# Nanobody substitutions against a Campylobacter PIN-like protein

The target is a PIN-like domain-containing protein from Campylobacter.

Target sequence: MKAYLIDAENVSPHNFFKNYKVKKEEKNIFYIVGNSHLHFNTRCLKILSKTKYEIFTFDHPSKDYADKIILTLLGILATKKKITDIYIISNDKIFENLEYMYEFFGKEIHLIHIQKEEPFFLKHEKDIIKLLEKAKTKSEFHTLLQKTYQKAATNIYRFIKMNRSELLKTLENA

Starting nanobody, numbered sequentially along the chain: QVQLVESGGGLVQAEGSLRLSCLVSGDTSNVDSIGWYRQAPGKQREFVARIVDETYINYADSVRGRFTISKDNSKKTLYLQMGSLQPEDTAVYYCRLHKKGRYWGQGTQVTVSS

A model of the two together, with the target as the first chain:
């Protein structure tokens, strides 16, 4: 049996599951650890509905809280004879150098790093800045984004508002 | 059973490139991971690059952007394309496969001269 520990504070579950290949011969269990605002898309739910899983959520503001839970789960899994391989889905370096899990407990650790998708804004930044320079109001800018990027427009505007709000300072409210 | 044979090592000047190959013989079904490790003189063996669960590629920070791991399933061969080589990349490079246990190749020497 194989266990998958998903650090959902570090890696979006859908970014892992979109490339996950179901192995019919193996029974897998998923442990998903993240904040209580954790999001799942339809594909994640379809895969999880056909597997064993547990979800550990918390409201604690500390970034390291998920890491503590995952390390605790590693300790628990170390006692389970039927689990021989443990997959950790995280880009956090705290999960590197876990050779002792094999040496002391016979558990092979498979660390999976997930490359973050580049935010659509960063991918098209120069073109989006040109649209911003054409607009006088926030409403006009959103309309230009919708005309150019359709469904992605709302996500682009949200990204700017959250991460580059200085770009919106020259625009009037509308 | 699985056997691993590395090749492609050698002497190369700094900023040069090499391609390592690892020929896998035996049963390659249900492989959990396959990858490259290296051991420099006087240092511990360290992770370089791996393919996990057939689809997920990981790199050590020290080689990201310079090295590319790939495989050709029809030839049962794992590759490591190494570019922008530096003297610090000098090591014995090992192929490693995990399938219900660990399998190691014998290693191939890579030497990068300044």
């Amino acid at each position: 049996m194989k266990a998958y520990l998903i650090d959902a504070e570090n890696v979006s579950p859908h970014n892992f599951f979109k490339n996950y290949k179901v192995k019919k011969e193996e029974k897998n269990i998923f442990y998903i650890v993240g904040n209580s605002h954790l999001h799942f898309n339809t594909r994640c739910l379809k895969i999880l509905s056909k597997t064993k899983y547990e979800i550990f959520t918390f409201d604690h503001p500390s970034k390291d809280y998920a890491d503590k839970i995952i390390l605790t789960l590693l300790g628990i899994l170390a006692t389970k004879k039927k689990i021989t391989d443990i997959y950790i889905i995280s880009n956090d370096k705290i999960f590197e150098n876990l050779e002792y899990m094999y040496e002391f407990f016979g558990k092979e650790i498979h660390l999976i790093h997930i490359q973050k998708e580049e935010p659509f804004f960063l991918k098209h930044e120069k073109d989006i800045i040109k649209l911003l320079e054409k607009a006088k109001t926030k409403s006009e800018f959103h309309t230009l984004l919708q005309k150019t990027y359709q469904k992605a427009a709302t996500n682009i505007y949200r990204f700017i508002k959250m991460n580059r709000s200085e770009l919106l300072k020259t625009l009037e409210n509308a | 059973q699985v056997q691993l044979v590395e090749s492609g090592g050698g002497l190369v000047q700094a900023e040069g490139s090499l391609r390592l190959s690892c020929l896998v013989s035996g049963d390659t079904s249900n492989v959990d991971s396959i990858g490259w490790y290296r051991q420099a003189p006087g240092k511990q063996r360290e992770f370089v690059a791996r393919i996990v669960d057939e689809t997920y590629i990981n790199y050590a920070d020290s080689v990201r952007g310079r090295f590319t791991i790939s495989k050709d399933n029809s030839k049962k061969t794992l590759y490591l394309q190494m570019g922008s080589l530096q003297p610090e990349d000098t090591a014995v490079y090992y192929c490693r496969l995990h399938k219900k246990g660990r399998y190691w190749g014998q290693g191939t020497q890579v030497t990068v001269s300044s």

All structures and effects on binding here are a prediction model's presumably sensible estimates, and none has been measured.

## Round 1

What does D53K/E54D/Y56F/R102V do to the starting nanobody?

The predicted effect is strongly negative, and the model cannot place the variant reliably. Originally, D53 in CDR2 forms a salt bridge with target K23, and R102 in CDR3 pairs with target E99 and E108. Reversing one charge and removing the other plausibly hurts, but Y56 also loses its hydroxyl and E54 shortens, so no single substitution can be blamed.

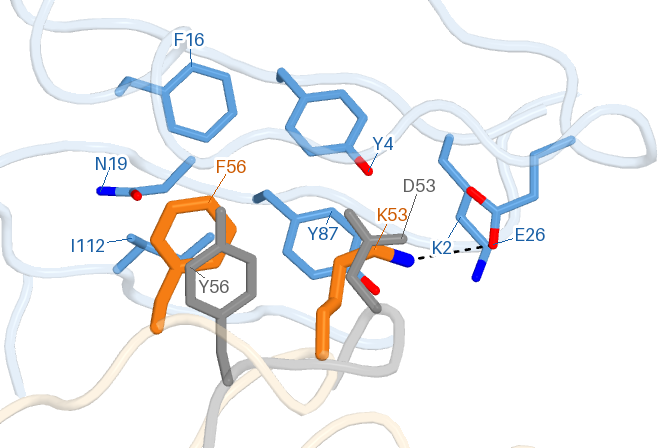
Y56F and D53K near target K2, Y4, F16 and Y87, with old side chains gray, new ones orange and target residues blue. In every panel, a dashed line is a polar contact in that particular model; the description keeps to bonds found in a majority of the models.

## Round 2

How does R102P fare alone?

It is computed to be unfavorable, leaving the binding position uncertain. The arginine bridges to target E99 and E108 and rests against target Y102. Proline has neither its charge nor its reach and also constrains the backbone; any of these differences could matter.

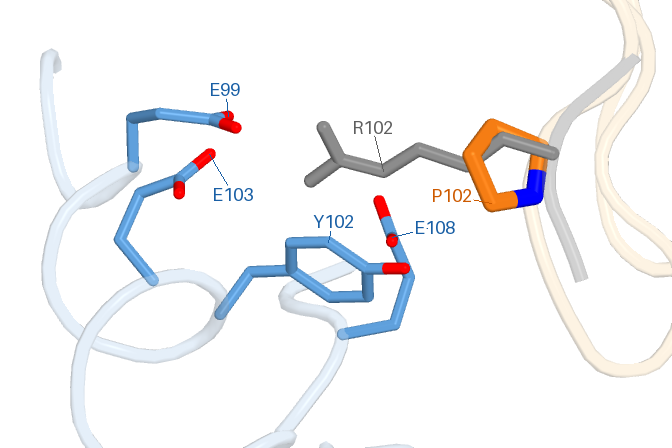
R102P, laid onto the earlier pose, with target E99, Y102 and E108.

## Round 3

What follows from D32N/E54D?

The predicted effect is neutral, so the starting sequence remains the working design. In CDR1, D32 pairs with target K2 but sits near the like charge of target D85. Uncharged N32 gives up that bridge and hydrogen-bonds to D85 instead, perhaps an even trade. Binder position 54 hardly engages the target with either side chain.

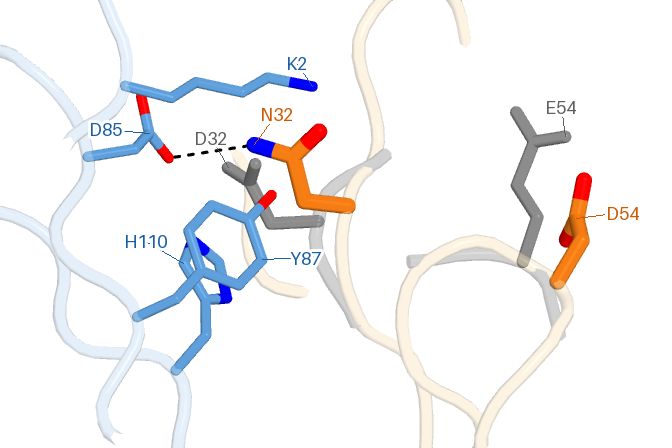
D32N/E54D near target K2, D85, Y87 and H110, with the old binder laid onto the new pose.

## Round 4

How does the model judge D32G/D53E/E54S/N58Q?

By the model, this variant is less likely to bind, and no dependable complex emerges. Glycine removes the side chain that meets target K2, Y87 and H110. D53E and N58Q keep their chemistry but grow longer, which might misalign hydrogen bonds to target Y4 and to the backbone of target L111 and H113.

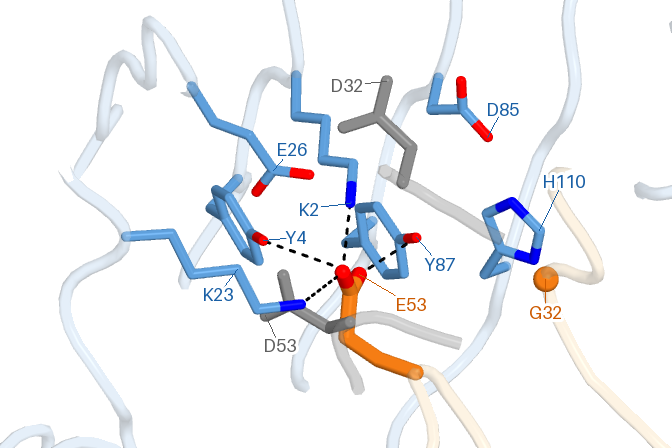
D53E and D32G with target K2, Y4, K23, D85 and Y87.

## Round 5

What happens with R50Y/V52G/Y56W/Y59S, all in CDR2?

The modelled interface deteriorates sharply, with no credible placement. Binder R50 and Y59 make little contact beforehand, whereas V52 lies against target Y87 and I112, and Y56 nestles among target F16, N19, I112 and I114. Glycine may leave a gap and tryptophan may crowd its site, though the causes cannot be separated.

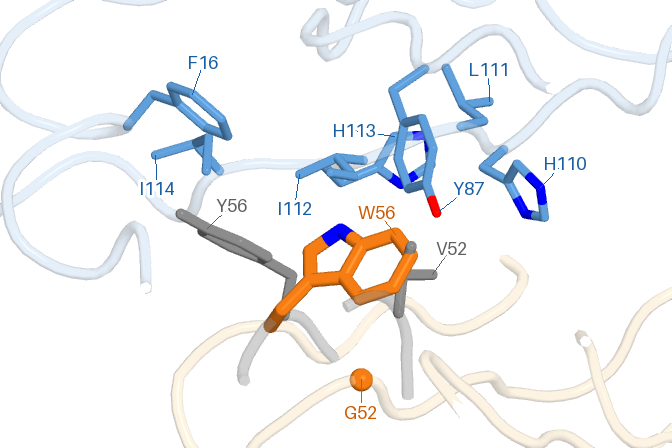
Y56W and V52G, laid onto the earlier pose, with target F16, Y87, I112 and I114.

## Round 6

What is the effect of S33N in CDR1?

The variant is expected to be a stronger binder and becomes the working design. Serine only grazes target H110, while the longer asparagine both rests against it and hydrogen-bonds to it. The nanobody also repositions: its D53 gains a bridge to target K2, and its Y59 and R64 bond to target Q115 and K116, although D32 and N58 lose some contacts. The benefit may include this reseating.

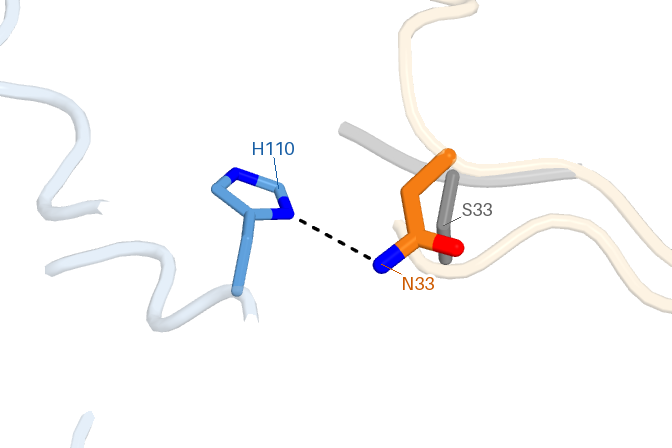
S33N beside target H110, with the old binder laid onto the new pose.

## Round 7

How does R50F/D53Q compare with the working design?

It is computed to be unfavorable, and the nanobody docks differently. F50 lies against target Y87, H110 and I112 but lacks the arginine's hydrogen bond to the target L111 backbone. Q53 trades links to target K2 and Y4 for contact with target Y20 and the K21 backbone. The new contacts apparently fail to repay the old.

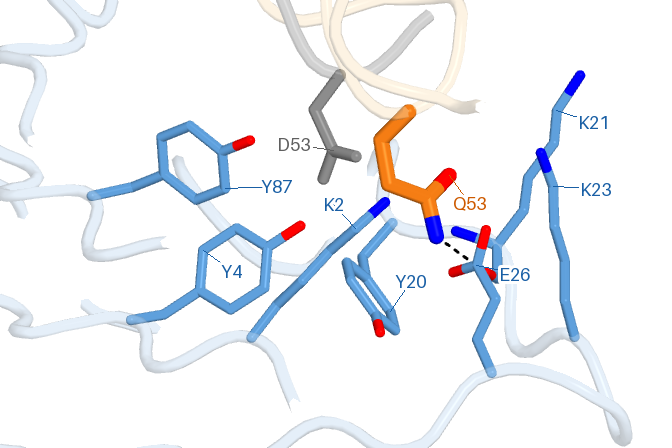
D53Q with target K2, Y4, Y20, K21 and Y87.

## Round 8

What comes of Y56T/N58T?

The variant is far less likely to bind, by the model, which finds no trustworthy arrangement. Threonine is too small to replace the ring of Y56 against target F16, I112 and I114, a likely cause. The substitution of N58, which bonds to the target H113 backbone, could also contribute.

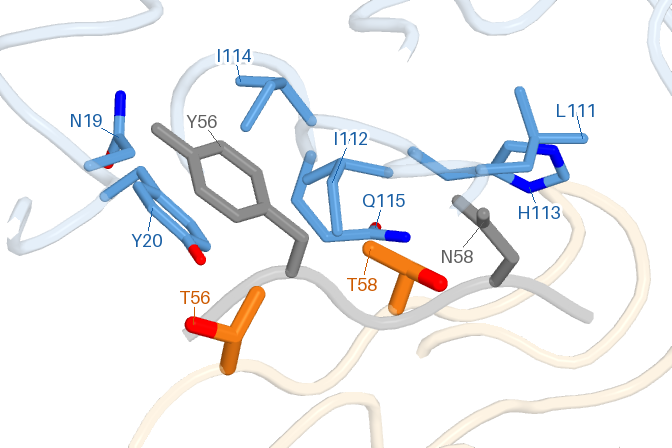
Y56T/N58T with target N19, Y20, I112, H113 and I114.

## Round 9

What does Y56F/H98Y do?

The modelled interface improves, and both substitutions enter the working design. F56 gives up hydrogen bonds to the backbone of target F16 and Y20, yet keeps the ring's neighbors and adds contact with Y20. The ring therefore seems more important than the hydroxyl. In CDR3, Y98 still touches target E99 but loses the histidine's bond to the target I109 backbone. These contacts do not reveal which substitution supplies the gain.

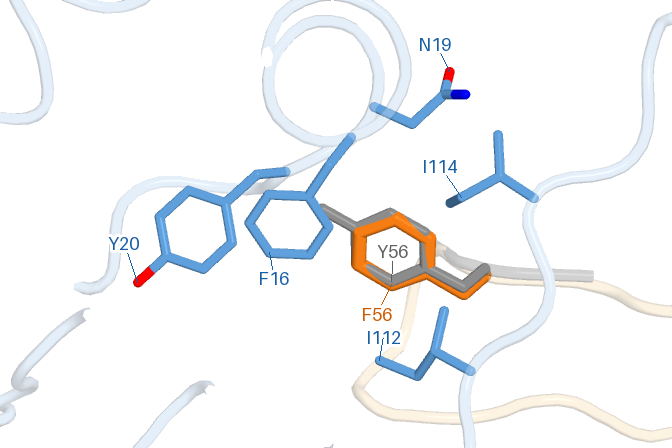
Y56F among target F16, N19, Y20, I112 and I114.

## Round 10

How does D32N/N33S/D53L/T55V perform?

The predicted effect is negative. N32 exchanges the bridge to target K2 for hydrogen bonds to target K23 and Y87, while S33 still bonds to target H110 but no longer rests against it. L53 and V55 turn polar contacts into nonpolar ones near target N19, Y20 and Y87. The nanobody moves and gains salt bridges through its D61 and R96, seemingly too little compensation.

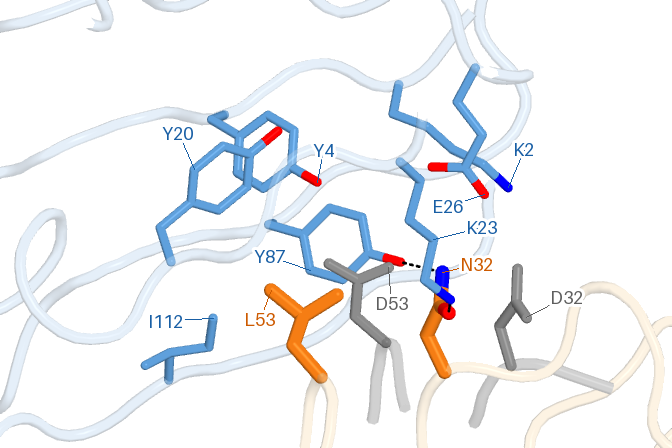
D53L and D32N with target K2, Y4, Y20, K23 and Y87.

## Round 11

What about D53L/T55V by itself?

This variant is expected to be a weaker binder than the working design. Leucine lies against target Y20 and Y87 but forfeits the aspartate's bridges to target K2 and K23 and its hydrogen bond to target Y4. Valine touches target N19 without threonine's bond to that backbone. With a slightly altered docking and no other substitutions, these polar losses probably dominate.

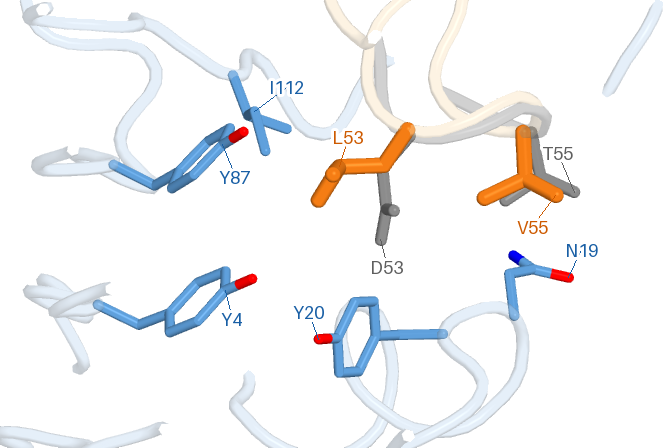
D53L/T55V near target Y4, N19, Y20 and Y87, with the old binder laid onto the new pose.

## Round 12

What does N58T do alone?

The modelled interface is about as good as before, and the working design keeps N58. Threonine stays against target H113 and Q115 but drops the hydrogen bond to the H113 backbone. That bond seems dispensable here, which points toward Y56T as the main problem in round 8.

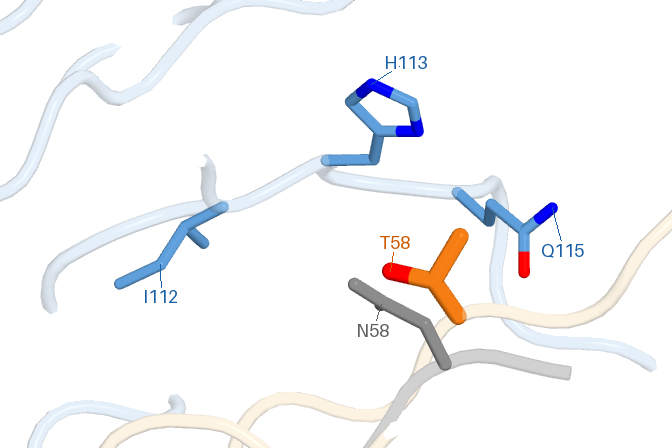
N58T beside target I112, H113 and Q115.

## Round 13

What results from V52M/R102V?

The pair is computed to be highly unfavorable. M52 keeps contact with target I112 but exchanges target Y87 for L111, and binder R50 and T55 lose hydrogen bonds to the target backbone. At binder position 102, arginine and valine both simply touch target Y100 in these models. This suggests that the longer methionine disturbs CDR2, though it is not tested alone.

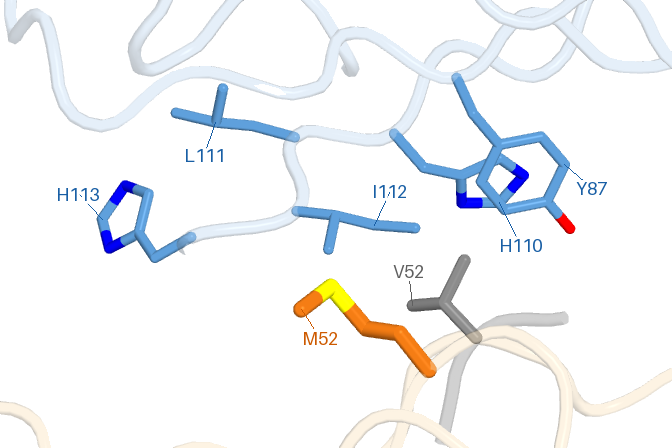
V52M with target Y87, H110, L111 and I112.

## Round 14

How does T55Y affect the working design?

The model rates the variant less likely to bind. Tyrosine touches target K21, as threonine does, but loses the hydrogen bond to the target N19 backbone. The bulky ring appears to offer nothing in return.

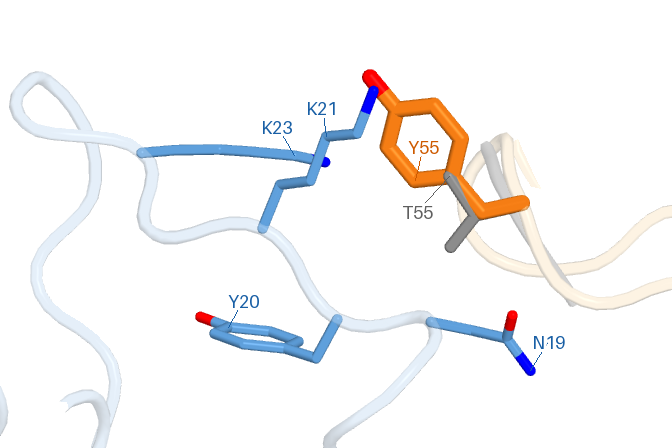
T55Y with target N19, Y20, K21 and K23.

## Round 15

What is the outcome of F56I/I57L?

The variant is expected to be a much weaker binder, and its placement becomes unreliable. Binder I57 only brushes target Q115, whereas F56 spreads across target F16, N19, Y20, I112 and I114. Losing the ring is the likelier cause, suggesting that a hydrophobic but branched side chain cannot fill this site.

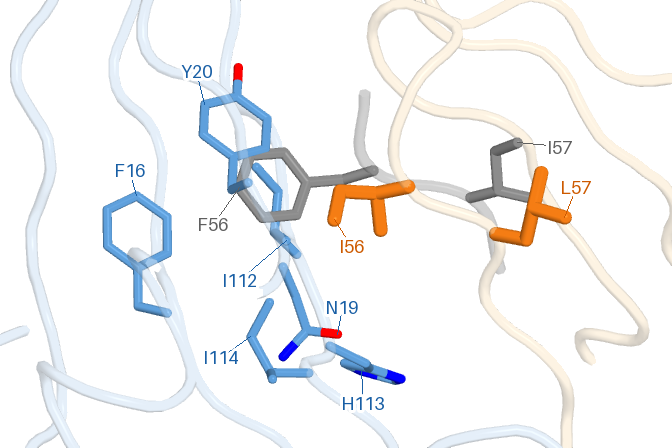
F56I/I57L with target F16, N19, Y20, I112 and I114.

## Round 16

How does N33Q/D53L/T55V/G101R fare?

The predicted effect is positive, and all four substitutions join the working design. Q33 keeps its hold on target H110 and reaches further to bond with the target I109 backbone. L53 and V55 meet the same target residues as in round 11, and R101 in CDR3 finds no lasting partner. As the nanobody resettles, its framework D61 pairs with target K93 and its R96 with target E108.

Since D53L/T55V alone is unfavorable in the model, the gain depends on N33Q, G101R or both. The contacts suggest glutamine, but no variant isolates it.

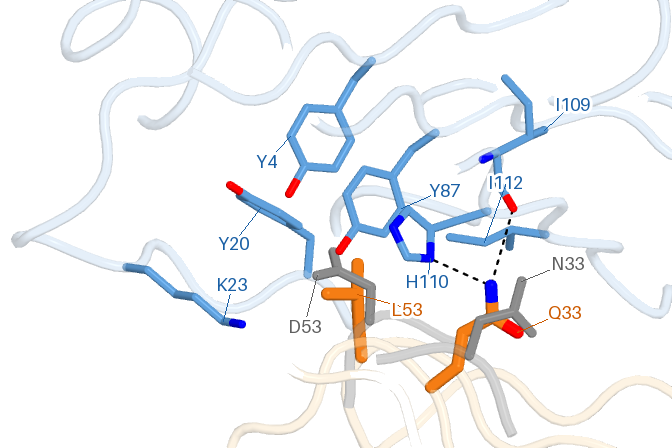
D53L and N33Q with target Y20, Y87, I109 and H110.

## Round 17

What does F56T do?

The modelled interface deteriorates severely. T56 touches target I112 and H113 and bonds to the H113 backbone, but abandons target F16, N19 and I114. Binder V52 and N58 lose contacts too, and new hydrogen bonds from binder N30 and Y37 evidently do not compensate. This single substitution is the clearest evidence that the ring anchors CDR2.

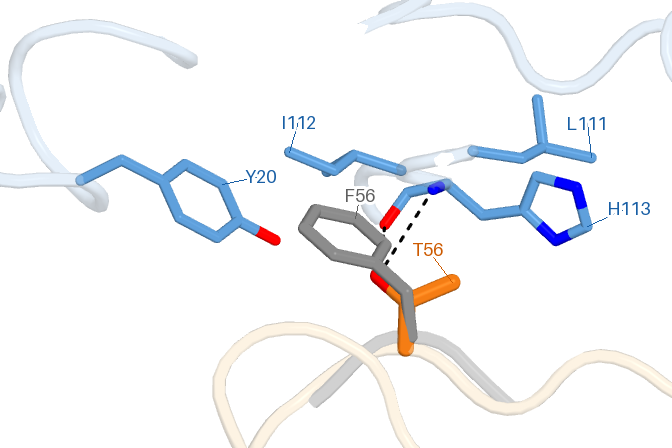
F56T near target Y20, I112 and H113, with the old binder laid onto the new pose.

## What the predictions favor

The best design comes from round 16 and carries S33Q/D53L/T55V/Y56F/H98Y/G101R relative to the start. It is expected to be a much stronger binder, and its interface is modelled with confidence.

Final sequence: QVQLVESGGGLVQAEGSLRLSCLVSGDTSNVDQIGWYRQAPGKQREFVARIVLEVFINYADSVRGRFTISKDNSKKTLYLQMGSLQPEDTAVYYCRLYKKRRYWGQGTQVTVSS

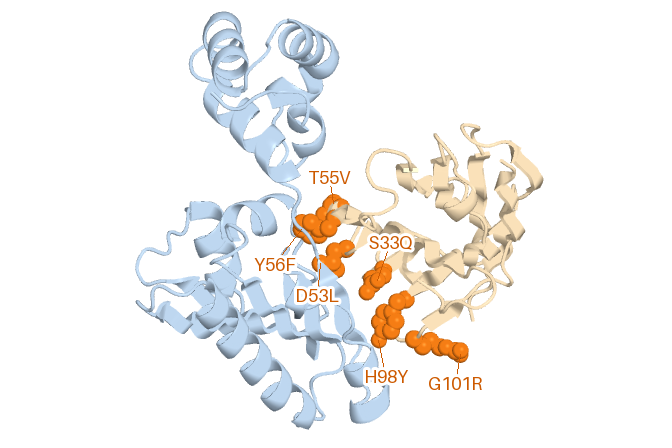
The final complex, with the target pale blue, the binder pale orange and side chains that differ from the start as orange spheres.

Above all, the predictions favor a phenylalanine or tyrosine ring at binder position 56, against target F16, I112 and I114. Beside it, compact V52 covers target Y87 and I112. At binder position 33, they favor an amide long enough to lie against target H110 and hydrogen-bond to it.

Complementary charges surround this core in the final model: binder D32 meets target K2, binder D61 meets target K93, and binder R96 and R102 meet target E108, with R102 also reaching E99. Binder Y98 hydrogen-bonds to target D85, and binder R50 and N58 bond to the target backbone, although position 58 tolerates threonine. Nonpolar residues at binder positions 53 and 55 succeed only alongside N33Q/G101R.

The predictions argue against threonine at binder position 56, tyrosine at 55 and proline at 102. Isoleucine or tryptophan at 56 and glycine or methionine at 52 also look risky, though each is tested only in combination.